# Substitutions in a nanobody against a Marseilleviridae ankyrin repeat protein

Our target is an ankyrin repeat-containing protein from Marseilleviridae: MSSHKFDLAALRGDLHSVQAFHRYGIKCSKKAMDWAAMEGHLPVVEFLHKNRKEGCTSDAVDKASEFGHLPVVRFLVTVRKEIPTKKAMDGAAMNGHEEVVRFLFCNSLVGCSKDALDMAAEGGHLNCVIFLFYIKREDPSERALVGATKNGHADVVNFLLDKTEQKRSWARKAKRSTTDISMKQLFIARGY

Our starting nanobody, numbered sequentially rather than by an antibody scheme, is: QVQLVESGGGMVQPGGSLRLSCAASGFTINDHFMHWVRRAPGKGPEWVSTIAAGRDLSSYADSVEGRFTISRDNAKNTLYLQMNSLKPEDTALYYCAKLDELTIEEFLDYWGQGTQVTVSS

Predicted starting complex, target first:
Amino acid sequence: MSSHKFDLAALRGDLHSVQAFHRYGIKCSKKAMDWAAMEGHLPVVEFLHKNRKEGCTSDAVDKASEFGHLPVVRFLVTVRKEIPTKKAMDGAAMNGHEEVVRFLFCNSLVGCSKDALDMAAEGGHLNCVIFLFYIKREDPSERALVGATKNGHADVVNFLLDKTEQKRSWARKAKRSTTDISMKQLFIARGY
Amino acid sequence: QVQLVESGGGMVQPGGSLRLSCAASGFTINDHFMHWVRRAPGKGPEWVSTIAAGRDLSSYADSVEGRFTISRDNAKNTLYLQMNSLKPEDTALYYCAKLDELTIEEFLDYWGQGTQVTVSS
């Protein structure tokens, strides 16, 4: 019997089927825990941890982080001692999961890539932008300001304009990137 | 009650050294990731270093890597920061933290007791 059906049951969060496959001696792969974690199925992750030895890859914590499943991320990091890659914090920041970003900062030694702040800005996730700017000391790029402007994230645009005042060319390019009158007003108010 | 008491700060000349201490009570320091954070005059908080729970693994901000060393003494339930080759830009209030679930607002405005390090000629 292929492990694929077991892994798919884990992906679906189908604890009943996962338990049955286990009872009948069917093998799973590392994908079972990776996929259950990605979809936020903590009971399946816990069952696989307690009853199976196949384990997971870094995709478990990285994908659970990207999709904002804090209970799963907490279990993987604190109980299983899984080590996230930079993809975990990058993905959580990009998708606005500030509670996961904070957890990863406080409970792992891994950081984020240089793109994380820009991605959070493009997504309109002000709390992630603030955290990355002050705590991780990540510098925004032109991409952050232009992307937040294009996507209509006024609170992020205001924050970035205040922190990048010396980058006047970025502000001019960002203003040109939008046709939204209320967004343009944020730049006009600052002399652009 | 969880309590963290920092000490060991002071005035030093550039190139000097200090060792900061953080005495913990109300919890076992080795069970948690522990951090040093600093706040320079007129600036927001800056993460400095982290030591992993239960493991002799650590990480450092780029600005201090190679100059600072985080460590702990589990018998004394105390965290340390050895600071070498100090520069004027290291001048700040330093505090240790168990940053499990601080909100961004608490982190940005939280100063605890801390210990002052001043590097000037």

All structures and binding effects here are computed predictions, and experiments might tell a different story.

## p.Glu101Asp

With p.Glu101Asp, predicted binding holds about steady. In the binder's CDR3, Glu101 forms a salt bridge with target Arg74, which the shorter aspartate loses. Meanwhile, target Arg137 trades a hydrogen bond to the binder's Gly44 backbone for a salt bridge with binder Glu46, perhaps compensating. The starting nanobody remains our reference, the best design so far, on which we build the next.

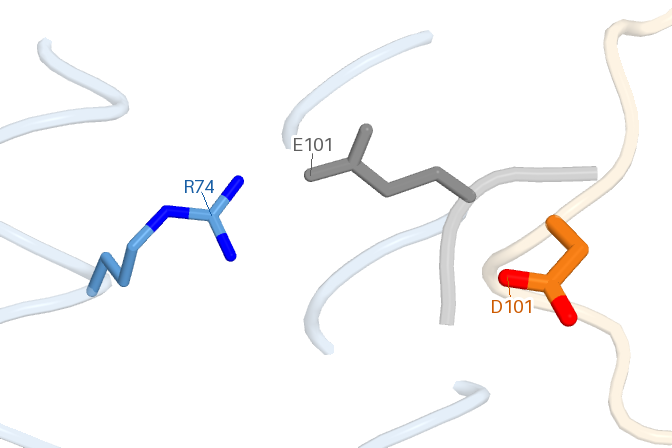
Here is p.Glu101Asp near target Arg74, with the old side chain gray, the new one orange and the target blue. In every panel, a dashed line is a polar contact in that particular model; the text follows the consensus of the predictions, so the two can differ.

## p.Glu101Ala/p.Thr103Glu/p.Leu108Tyr

For the p.Glu101Ala/p.Thr103Glu/p.Leu108Tyr variant, the computed strength of binding shrinks. In the reference, these CDR3 residues respectively pair with target Arg74, graze Arg102 and rest against Tyr134. The variant cannot be placed reliably, so we cannot tell which change hurts.

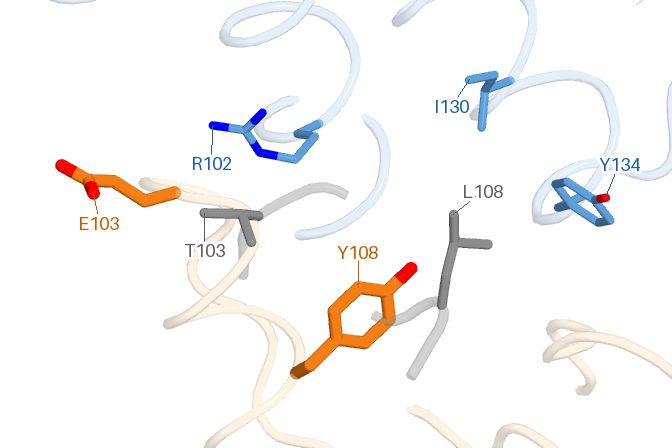
We see p.Leu108Tyr and p.Thr103Glu laid onto the reference pose, with target Arg102, Ile130 and Tyr134.

## p.Ile29Leu

The p.Ile29Leu variant is predicted to engage the target about as strongly as the reference does. Neither isomer makes a lasting contact from this CDR1 position. Binder Ala52 loses its packing against target Leu109 at little apparent cost, and we keep isoleucine.

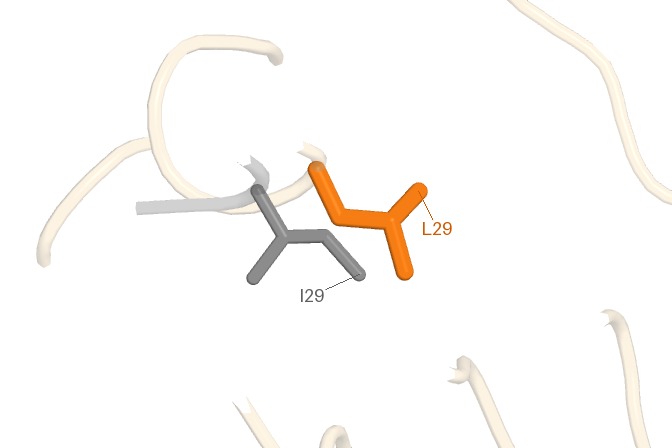
This is p.Ile29Leu, with no target residue close enough to draw.

## p.Ile104Asn

We try p.Ile104Asn, and modelled binding stays roughly level. In CDR3, isoleucine lies against target Glu98 and Phe131, whereas asparagine hydrogen-bonds to target Arg102 and the Asn127 backbone. Polar bonds seem to make up for the lost packing, and the reference stands.

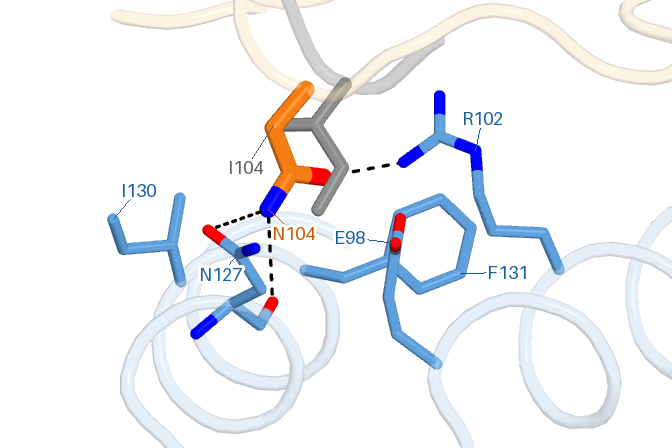
Around p.Ile104Asn are target Glu98, Arg102, Asn127, Ile130 and Phe131.

## p.Phe33Asn/p.Glu101Phe

With p.Phe33Asn/p.Glu101Phe, predicted binding weakens. We remove a CDR1 ring that covers target Cys106, Asn107, Ser108 and Leu109, along with the CDR3 charge that pairs with target Arg74. Either loss could matter, and no trustworthy pose emerges to show the new contacts.

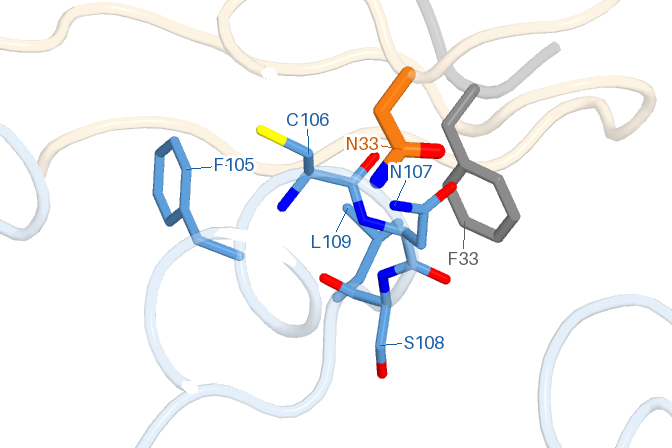
Here p.Phe33Asn appears beside target Phe105 through Leu109.

## p.Phe33Tyr/p.Leu57Gln/p.Asp100Glu

For p.Phe33Tyr/p.Leu57Gln/p.Asp100Glu, the predicted strength of binding grows. Binder Tyr33 keeps the ring's packing and adds a hydrogen bond to the backbone of target Asn107. In CDR3, the longer Glu100 settles against target Cys106, which aspartate only brushes. In CDR2, Gln57 skims target Leu109, as leucine does. We cannot yet divide the credit, and all three enter the reference.

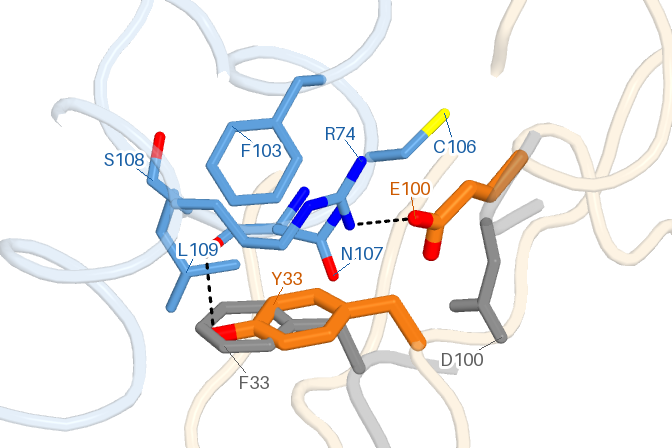
We see p.Phe33Tyr and p.Asp100Glu with target Arg74, Phe103 and Cys106 through Leu109.

## p.Tyr33Ala/p.Glu105Ser

The p.Tyr33Ala/p.Glu105Ser variant is expected to engage the target far less strongly than the reference. Gone are the ring over target Cys106 through Leu109 and the CDR3 glutamate that hydrogen-bonds to target Asn127. The ring is a plausible suspect, but two residues change and the resulting pose is uncertain.

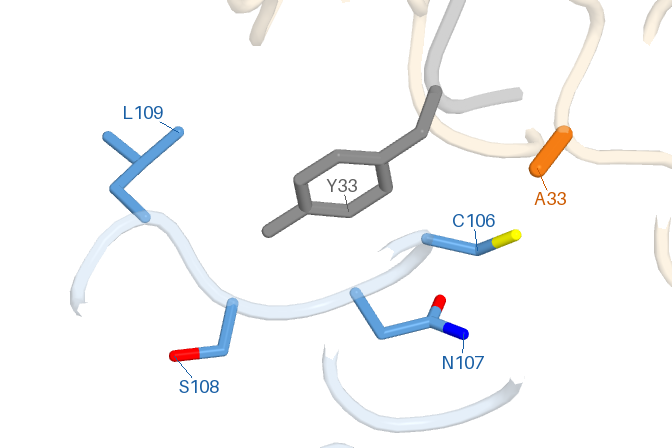
This view shows p.Tyr33Ala with target Cys106 through Leu109.

## p.Tyr33Phe

We try p.Tyr33Phe alone, and binding holds about steady in the model. The hydrogen bond to target Asn107 disappears, the ring's packing survives, and binder Ala52 regains contact with target Leu109. So the hydroxyl seems dispensable, and the earlier gain may owe more to binder Gln57 or Glu100. Tyrosine stays in the reference.

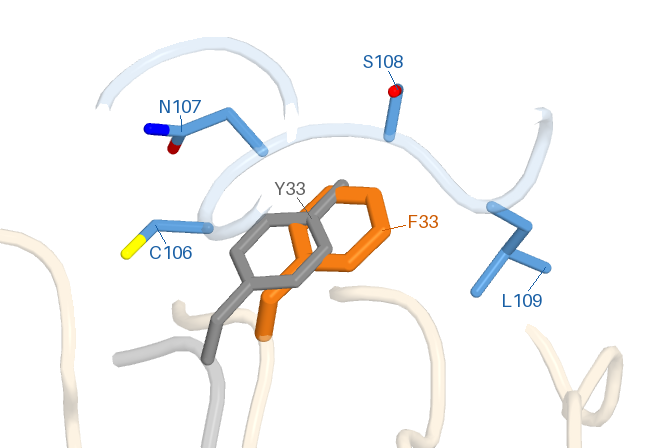
Target Cys106 through Leu109 are drawn around p.Tyr33Phe.

## p.Glu101Asp/p.Phe107Trp

With p.Glu101Asp/p.Phe107Trp, predicted binding improves. Binder Glu101 has no stable partner in this reference, while Asp101 forms a salt bridge with target Arg102. Further along CDR3, the larger tryptophan keeps phenylalanine's contact with target Ile135 and also reaches Phe105, plausibly burying more hydrophobic surface.

Remember that aspartate alone makes little difference in the starting nanobody, so its value may depend on its neighbours. We carry both substitutions forward.

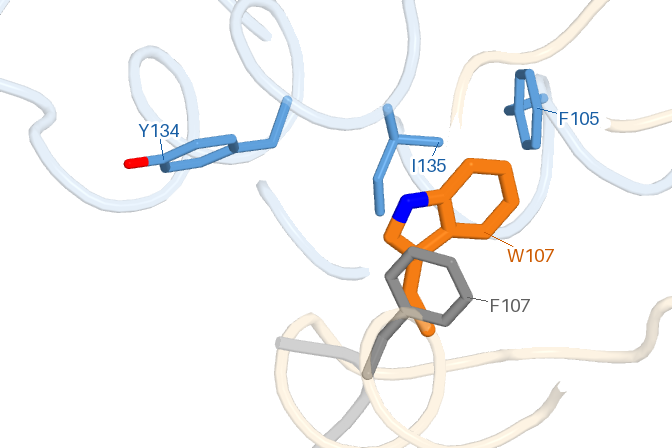
Here is p.Phe107Trp with target Phe105, Tyr134 and Ile135.

## p.Tyr33Asn/p.Ile51Phe/p.Leu99Phe

For p.Tyr33Asn/p.Ile51Phe/p.Leu99Phe, computed binding strength shrinks sharply. In the reference, Tyr33 covers target Asn107 through Leu109, Ile51 in CDR2 hardly reaches target Leu109, and Leu99 in CDR3 sits against target Cys106. Losing one ring or crowding in two others could be responsible, but we have no dependable pose to check.

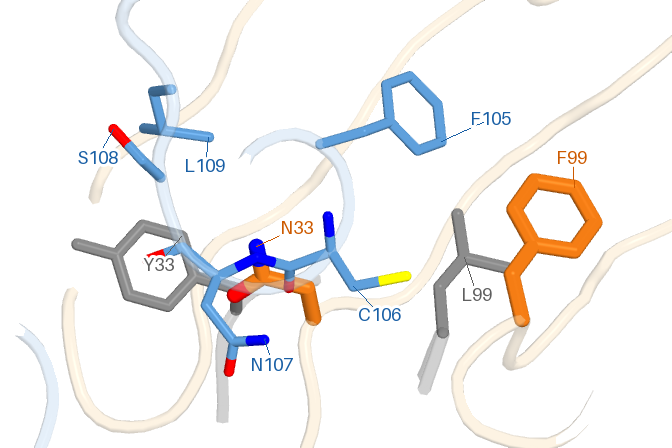
We see p.Tyr33Asn and p.Leu99Phe beside target Phe105 through Leu109.

## p.Ala53Pro/p.Leu102Val

The p.Ala53Pro/p.Leu102Val variant is predicted to engage the target more strongly than the reference. In CDR3, Leu102 offers a backbone hydrogen bond to target Arg102. Valine instead nestles against target Phe105 and Cys106, while binder Thr103 now leans on that arginine. The compact side chain may fit this nonpolar patch better.

Neither residue at CDR2 position 53 holds a target contact, although proline could stiffen the loop. Both substitutions join the reference, their separate effects unknown.

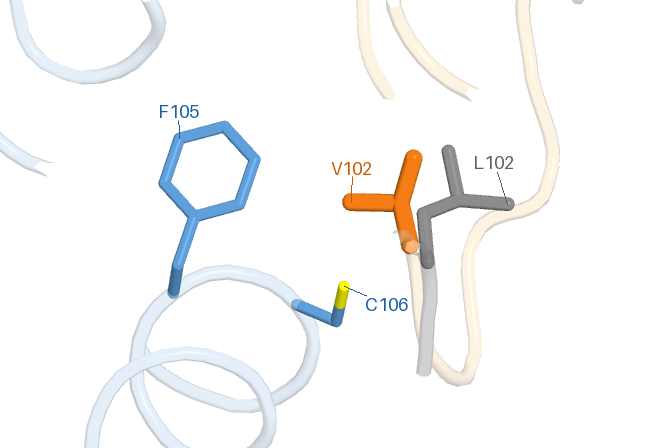
This is p.Leu102Val next to target Phe105 and Cys106.

## p.Leu108Lys

We try p.Leu108Lys, and modelled binding drops steeply. Neither side chain at this CDR3 position keeps in touch with the target, so the damage looks indirect. Despite some new packing elsewhere, binder His35 loses its hydrogen bond to the target's Cys106 backbone, binder Leu99 leaves that cysteine, and binder Glu100 loses its backbone bond to target Asn107. Perhaps the new charge disturbs how CDR3 sits.

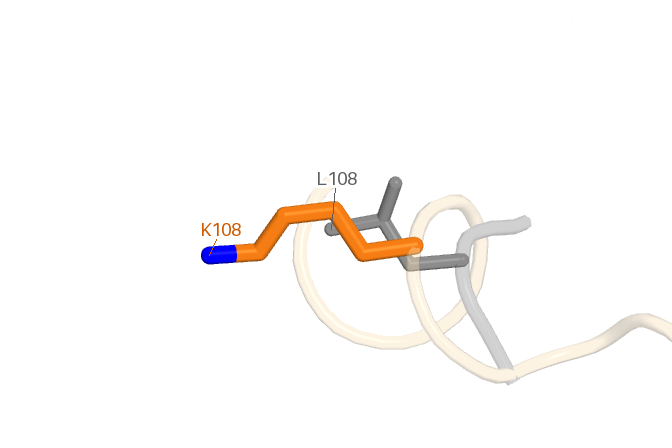
Here p.Leu108Lys appears with no target residue within drawing range.

## p.Tyr33Ala/p.Trp107Phe

With p.Tyr33Ala/p.Trp107Phe, predicted binding weakens greatly. We delete the ring on target Asn107 through Leu109 and shrink the one spanning target Phe105 and Ile135. No convincing pose results, which is consistent with a need for aromatic packing but does not separate the two losses.

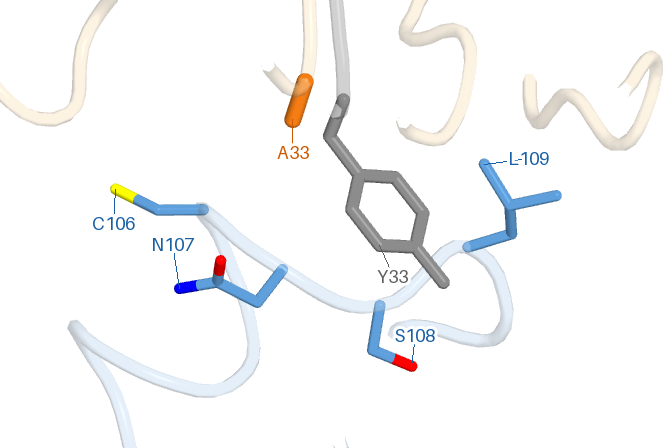
The close-up shows p.Tyr33Ala beside target Cys106 through Leu109.

## p.Asp101Ala/p.Trp107Leu

For p.Asp101Ala/p.Trp107Leu, the expected strength of binding falls a long way. Alanine cannot keep the salt bridge to target Arg102, and leucine touches target Phe131 and Ile135 but misses Phe105. Binder His35 also loses its hydrogen bond to target Cys106. Lost charge pairing and reduced hydrophobic coverage may both contribute.

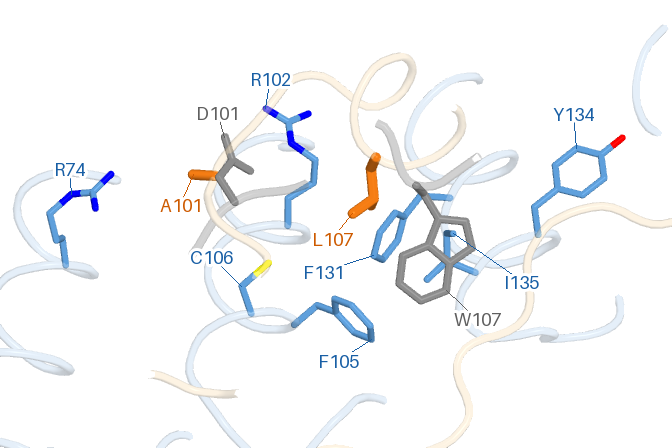
We see p.Trp107Leu and p.Asp101Ala with target residues including Arg102, Phe105, Phe131 and Ile135.

## p.Tyr33Gly/p.Trp107Met

The p.Tyr33Gly/p.Trp107Met variant engages the target far less strongly than the reference in the model. Glycine gives up the packing along target Asn107 through Leu109 and merely grazes Cys106, while methionine retains target Ile135 without Phe105. The nanobody shifts and finds other contacts, which apparently cannot replace those of two broad rings.

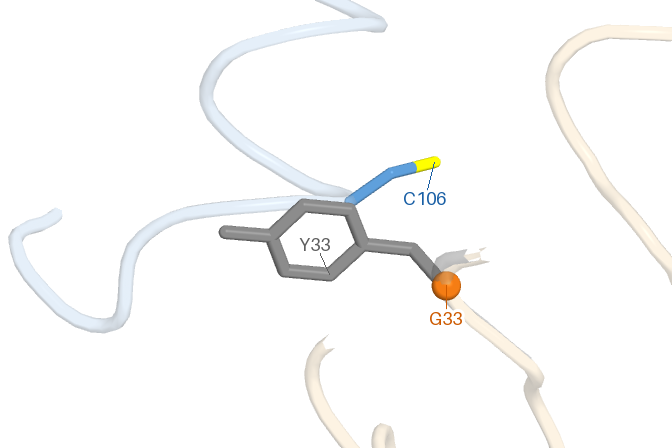
Here is p.Tyr33Gly near target Cys106, with the old binder laid onto the new pose.

## p.Asp109Gly

We try p.Asp109Gly, and predicted binding rises. Neither residue makes a persistent contact from this CDR3 position. Elsewhere, though, Arg55 in CDR2 now meets target Ile83 and binder Val102 reaches target Ile135, while binder Glu100 loses its backbone bond to target Asn107. Removing a charge or freeing the backbone may let the loop settle differently. Glycine enters the reference.

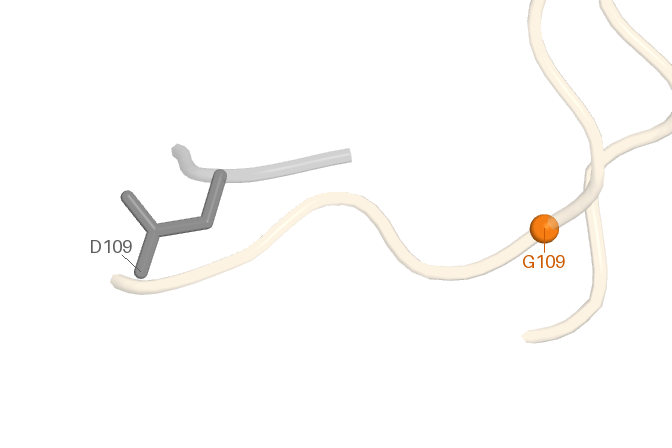
This is p.Asp109Gly, with the old binder laid onto the new pose and no target residue near enough to show.

## p.Glu100Asp/p.Val102Leu

With p.Glu100Asp/p.Val102Leu, computed binding weakens. Both acids at binder position 100 only brush the target. The clearer change is at position 102, where valine touches target Phe105, Cys106 and Ile135 but leucine keeps only Ile135. Binder Trp107 also trades target Phe105 for Tyr134. This again suggests that valine fits better, though we never change it alone, and we keep the reference.

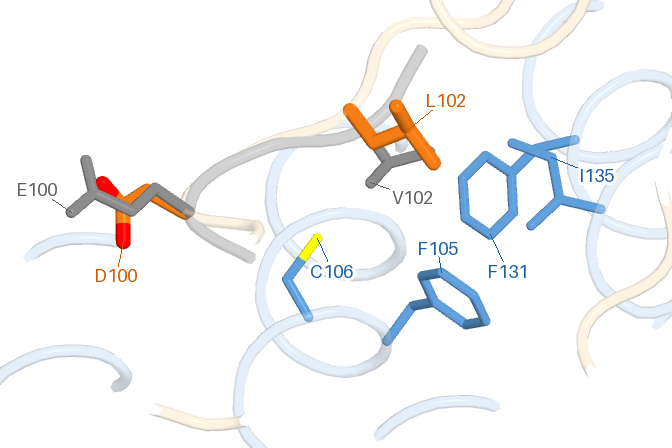
We see p.Val102Leu and p.Glu100Asp with target Phe105, Cys106, Phe131 and Ile135.

## p.Arg55Leu/p.Leu99Gly/p.Asp101Ser

For p.Arg55Leu/p.Leu99Gly/p.Asp101Ser, predicted binding strength shrinks severely. In order, these substitutions give up packing against target Ile83, packing against Cys106 and the salt bridge to Arg102, leaving glancing contacts at most. The pose moves, and binder Ser59 lets go of target Leu109. With so much changing, we cannot blame one substitution.

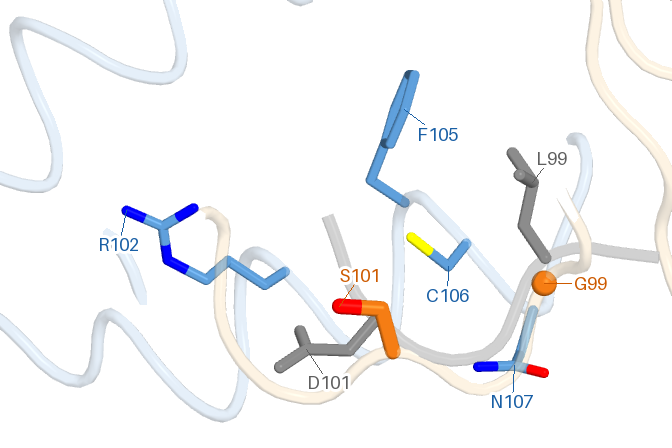
Here p.Leu99Gly and p.Asp101Ser appear with target Arg102, Phe105, Cys106 and Asn107.

## p.Phe33Tyr/p.Ala53Pro/p.Leu57Gln/p.Asp100Glu/p.Glu101Asp/p.Leu102Val/p.Phe107Trp/p.Asp109Gly

Our best design overall carries these eight substitutions. Its interface is modelled with confidence, and it is predicted to bind far better than the starting nanobody.

Its sequence is: QVQLVESGGGMVQPGGSLRLSCAASGFTINDHYMHWVRRAPGKGPEWVSTIAPGRDQSSYADSVEGRFTISRDNAKNTLYLQMNSLKPEDTALYYCAKLEDVTIEEWLGYWGQGTQVTVSS

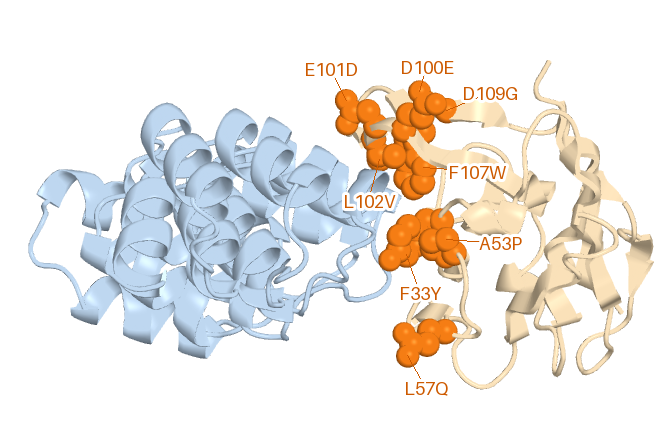
The whole final complex shows the target in pale blue, the binder in pale orange and the side chains that differ from the start as orange spheres.

So what does this target want? The predictions favor covering its helical residues Phe105, Cys106 and Ile135 together with the loop around Leu109. On the binder, that means an aromatic ring at position 33, where tyrosine and phenylalanine do about equally well. In CDR3, they favor a broad Trp107, a compact Val102, a nonpolar Leu99 and an acidic Asp101 facing target Arg102, although this evidence comes from combined substitutions.

Around that core, binder His35 and Ser59 hydrogen-bond to the target backbone, framework Trp47 lies against target Phe105, and binder Arg55 reaches target Ile83. Binder Ile104 covers target Ile130, Tyr134 and Ile135, though the starting nanobody tolerates asparagine there. Away from direct contact, the predictions prefer glycine to aspartate at binder position 109.

What they disfavor is lysine in place of binder Leu108, and combinations that strip the ring from position 33, shrink Trp107 or remove the acid at 101. The designs they favor preserve the aromatic packing and the contacts that CDR3 makes around target Phe105 and Cys106.